The target was an Actinomycetes phosphotyrosine protein phosphatase I domain-containing protein: MIVRQRILLFVCPHGAGKSRIAAAWFNGSAPPGWLATTAGITPQTEVSEHAPRLLAGTAVAELLDKAPPRPLTAVPGAAFTVAIDCPAEAVAPTVSWRLDNPGFDEAMGAELRTRAQDLAGLLGGEHSRSELEADRVIGPPDVEQATEVP

The starting design was a 72-residue helical minibinder: SRQRRYFERVAELLEKNIDKFDDPEDRAFIRRFVSVVKNSPDDDPTLAALLKVMVHAMRSNPAQRKYLREAA

At the site, the binder's third helix laid Leu50, Val53 and His56 against a hydrophobic patch formed by target Phe80, Leu119, Leu122 and Leu123. Binder Phe29 rested on target Thr94 and Val95, binder Asp23 and Glu25 formed salt bridges with target Arg98, and binder Tyr6 met target Pro140. All structures and outcomes described here were computed predictions, unverified by experiment.

Relative to the starting design, Pro24 to Lys was predicted to disfavor complex formation. The proline, at the start of the second helix, had only grazed target Glu89, and the mutant could not be placed reliably on the target. Proline often suits the first turn of a helix, so its rigidity may have mattered more than a possible new charge pair.

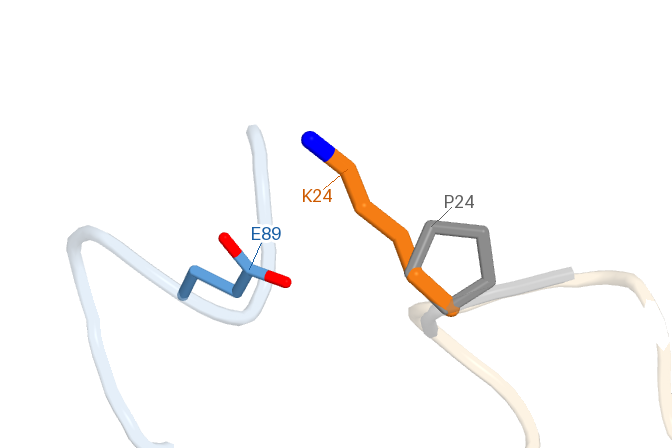
Pro24 to Lys near target Glu89, with the mutant laid onto the earlier pose, the old side chain gray, the new one orange and target residues blue. Throughout, dashed lines are the polar contacts of just the one model drawn; the text goes by what most predictions agree on, which may be fewer bonds.

Predicted affinity after Ala57 to Phe stood about level with that of the best design so far, still the starting design. The alanine, in the third helix, had hardly reached target Val95. The ring packed against it, and the pose shifted to bring binder Arg32 onto target Thr94, but the extra contact brought no evident benefit.

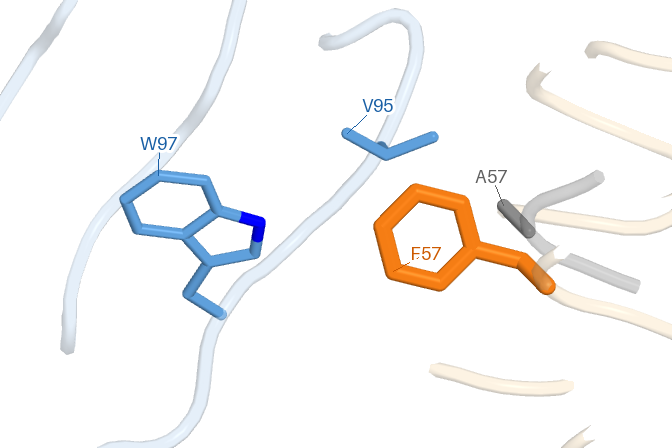
Ala57 to Phe, with target Val95 and Trp97.

The next mutant changed Gln3 to Met, and modelled affinity was neither clearly raised nor lowered. This first-helix glutamine had brushed target Asp135, while the methionine found no lasting partner in a shifted pose. There was apparently little to lose here.

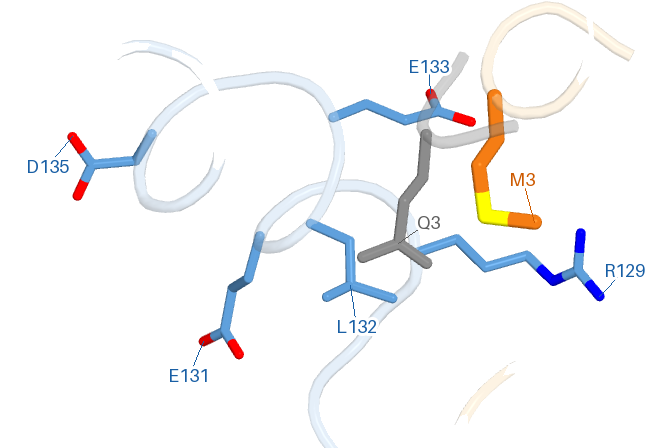
Gln3 to Met, with target Arg129, Glu131, Leu132, Glu133 and Asp135.

For the Arg2 to Asp mutant, expected affinity stayed about level. The pose moved, and a faint contact between this first-helix residue and target Arg136 disappeared. Tolerance of a charge reversal suggested that the charge contributed little.

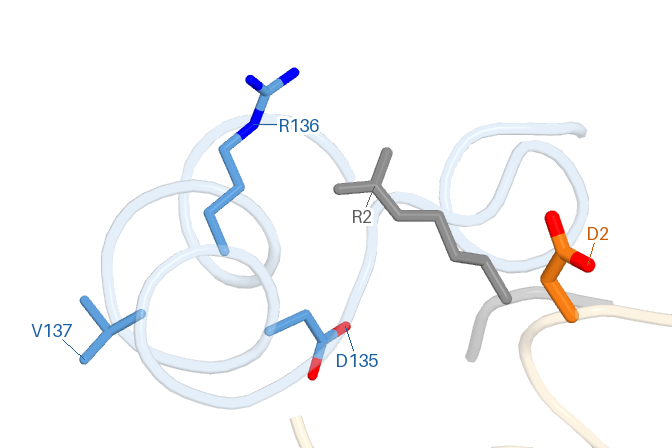
Arg2 to Asp, with target Asp135, Arg136 and Val137.

Together, Asp23 to His and Val53 to Phe seemed in the model to disfavor complex formation, and no dependable pose emerged. Asp23, in a loop, had paired with target Arg98, while Val53 had nestled among target Phe80, Leu119 and Leu123. Losing the negative charge, crowding the hydrophobic patch with a ring, or both could have been responsible.

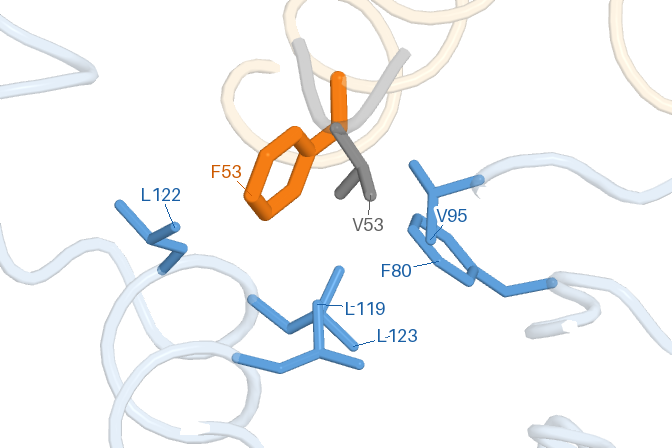
Val53 to Phe, with target Phe80, Val95, Leu119, Leu122 and Leu123.

Computed affinity after Asp23 to Glu stood below that of the best design so far. Glutamate kept the charge that had paired with target Arg98, yet this mutant's placement was also uncertain. The loop or its salt bridge may have needed the shorter reach of aspartate.

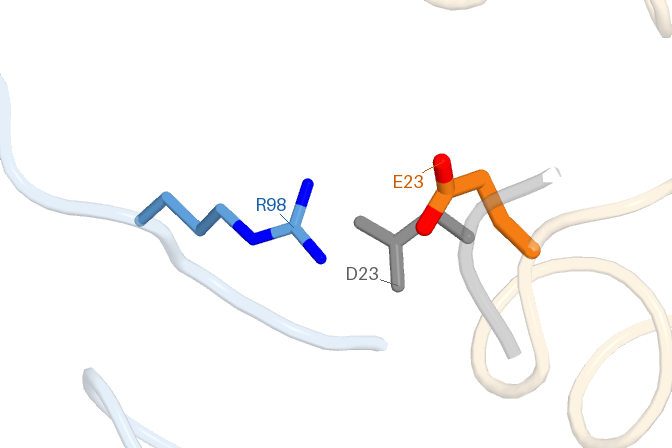
Asp23 to Glu, with target Arg98.

Another mutant changed Arg2 to His, which left predicted affinity essentially unchanged. A glancing contact with target Arg136 gave way to an equally light one with target Asp135, again suggesting a tolerant position. The starting design remained the best design so far.

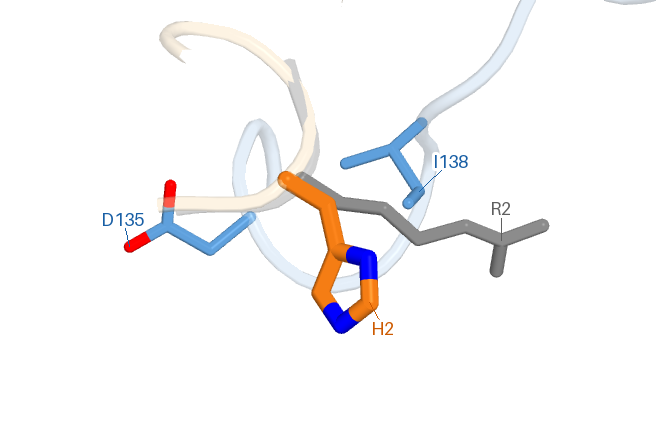
Arg2 to His near target Asp135 and Ile138, with the old binder laid onto the new pose.

For the Glu25 to Asp mutant, predicted affinity rose. In the second helix, glutamate had packed against target Ala88 and formed a salt bridge with target Arg98. Aspartate kept both interactions and added a hydrogen bond to the Ala88 backbone, so a side chain shorter by one carbon probably positioned the acid better. This replacement was carried forward.

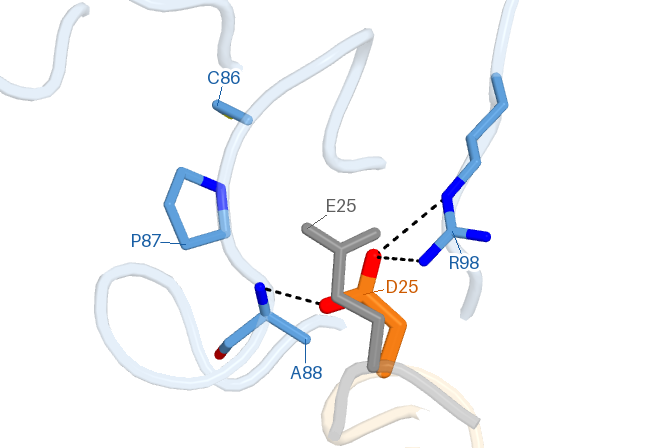
Glu25 to Asp, with target Cys86, Pro87, Ala88 and Arg98.

Relative to the best design so far, now carrying Asp25, Thr46 to Glu was predicted to disfavor complex formation. In that design, the third-helix threonine only skimmed target Arg6 and Ala79. Glutamate made a salt bridge with Arg6, but the pose shifted. The new pair may not have repaid the cost of that movement or of stripping water from the charges.

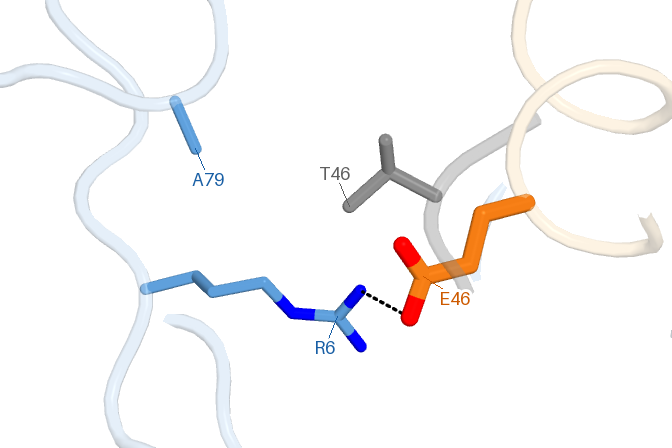
Thr46 to Glu, with target Arg6 and Ala79.

Modelled affinity after Arg4 to Trp stood below that of the best design so far. The first-helix arginine had no stable target partner, whereas tryptophan lay against target Arg129. The binder also moved, letting its Arg32 hydrogen-bond to the backbones of target Ala92 and Pro93 and rest on the latter. These gains did not explain the decline.

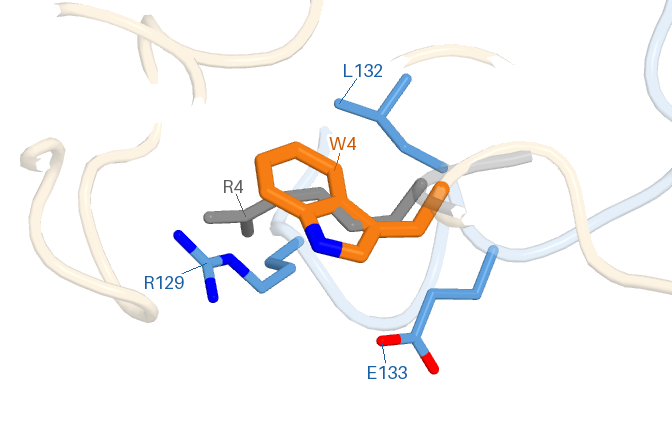
Arg4 to Trp near target Arg129, Leu132 and Glu133, with the old binder laid onto the new pose.

A double mutant combined Gln3 to Glu with Tyr6 to Phe, and expected affinity was lowered. Position 3 made no persistent target contact before or after, and either ring at position 6 packed against target Gly139 and Pro140. The shifted pose even added a hydrogen bond from binder Thr46 to target Arg6. The lost hydroxyl or the added charge could have mattered, but the contacts singled out neither.

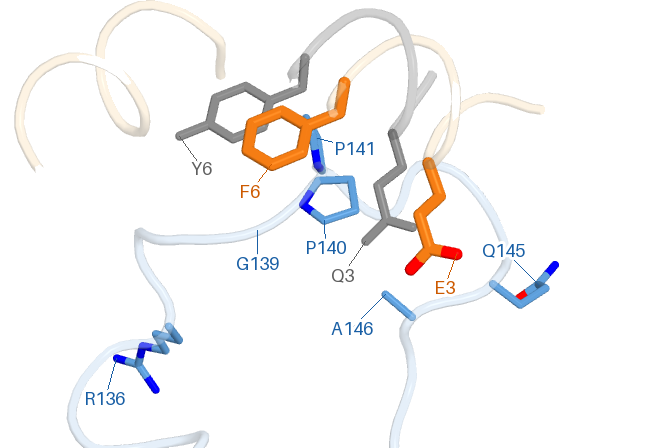
Tyr6 to Phe and Gln3 to Glu, with target Arg136, Gly139, Pro140 and Pro141.

For the Tyr6 to Asn mutant, computed affinity fell. The small polar side chain lost the first helix's packing against target Gly139 and Pro140, although binder Phe29 reached target Thr94 in the altered pose. Aromatic rings stack well on proline, and both mutants at this position were consistent with a preference for tyrosine.

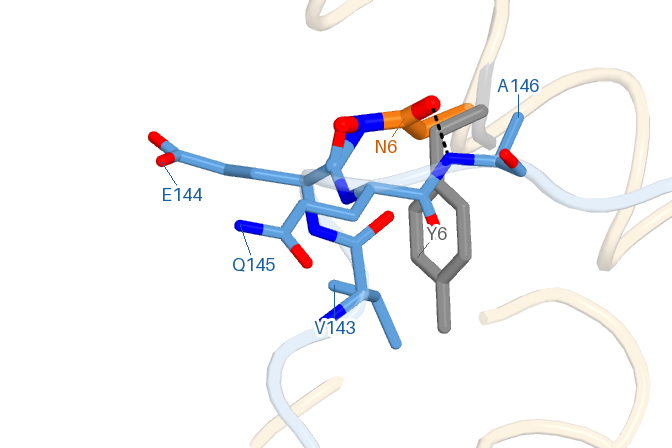
Tyr6 to Asn near target Val143, Glu144, Gln145 and Ala146, with the old binder laid onto the new pose.

Relative to the best design so far, Leu68 to Lys was predicted to disfavor complex formation strongly. The leucine, in the fourth helix, had no sustained contact with the target, yet the mutant had no reliable bound pose. Leucine may have helped hold the binder's own helices together, a role poorly suited to a charged side chain.

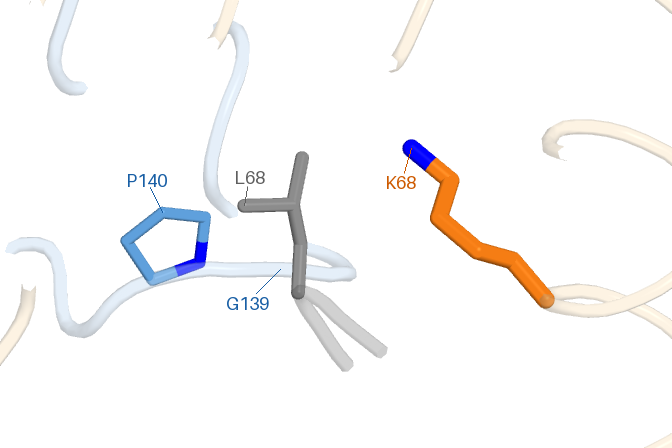
Leu68 to Lys, with the mutant laid onto the earlier pose and target Gly139 and Pro140 drawn.

Predicted affinity after Leu50 to Ile stood far above that of the best design so far. Both side chains packed against target Phe80, but the pose adjusted and binder Thr46 gained a hydrogen bond to target Arg6. Isoleucine is similarly hydrophobic but branches closer to the backbone, which may have seated the third helix more snugly. Ile50 was kept alongside Asp25.

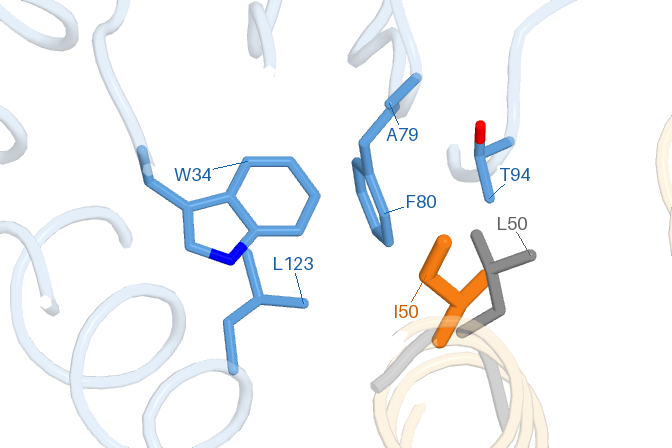
Leu50 to Ile, with target Trp34, Ala79, Phe80, Thr94 and Leu123.

The next mutant paired Lys52 to Arg with Gln64 to Leu, and modelled affinity was raised. In the third helix, lysine had only brushed target His127, whereas arginine, whose flat tip suits ring surfaces, packed against it. Position 64, in the fourth helix, had no steady target partner either way. As the pose shifted, binder Asp25 traded its packing and hydrogen bond with target Ala88 for packing against target Ser96, and binder Arg32 settled on target Thr94. Leucine might also have stabilized its helix, so neither replacement could take sole credit. Both were carried forward.

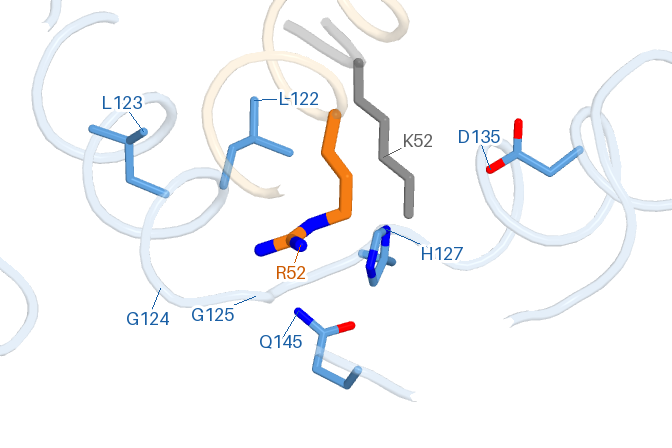
Lys52 to Arg, with target Leu122, Leu123, Gly125 and His127.

For the Ala57 to Ser mutant, expected affinity fell. Serine sat more closely against target Val95 than alanine had, but the binder moved. Its Asp25 returned from target Ser96 to Ala88, its Phe29 left target Val95, and its Thr46 lost the hydrogen bond to target Arg6. Since phenylalanine had been tolerated here earlier, polarity beside the valine was a likelier problem than size.

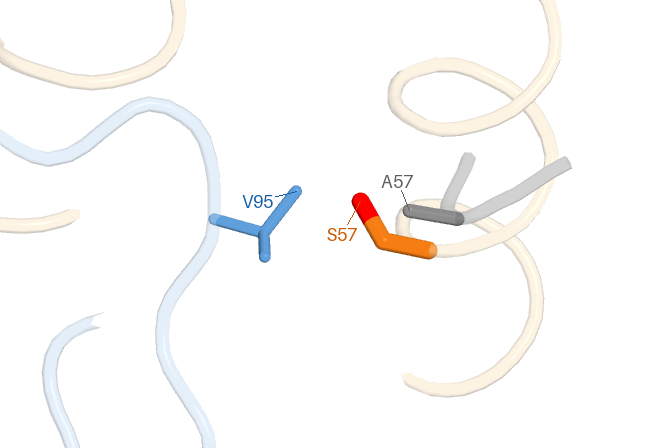
Ala57 to Ser, with target Val95.

The best design overall combined Glu25 to Asp, Leu50 to Ile, Lys52 to Arg and Gln64 to Leu. It had a confidently modelled interface and was predicted to bind far better than the starting design.

Its sequence was: SRQRRYFERVAELLEKNIDKFDDPDDRAFIRRFVSVVKNSPDDDPTLAAILRVMVHAMRSNPALRKYLREAA

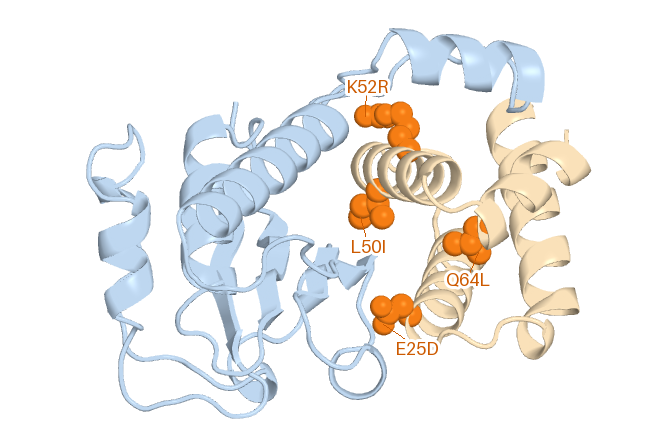
The final complex, with the target pale blue, the binder pale orange and side chains that differ from the start as orange spheres.

The predictions favored a binder whose third helix presented compact, branched hydrophobic side chains: Ile50 against target Trp34, Ala79 and Phe80, and Val53 against target Phe80, Leu119, Leu122 and Leu123. Polar residues framed this center, with binder Thr46 hydrogen-bonded to target Arg6, binder Arg52 against target His127, binder His56 hydrogen-bonded to target Glu131, and binder Arg59 paired with target Asp135. Near target Arg98, short acids were preferred at binder positions 23 and 25. Two binder rings extended the interface, Tyr6 on target Gly139 and Pro140 and Phe29 on target Val95, while binder Arg32 hydrogen-bonded to target Ala92 and Thr94.

The predictions argued against lysine in place of binder Pro24 or Leu68, small polar residues at positions 6 and 57, glutamate at 46 and tryptophan at 4. Added contacts alone were an unreliable guide, and the clearest modelled gains came from keeping an interface residue's chemistry while refining its length or shape.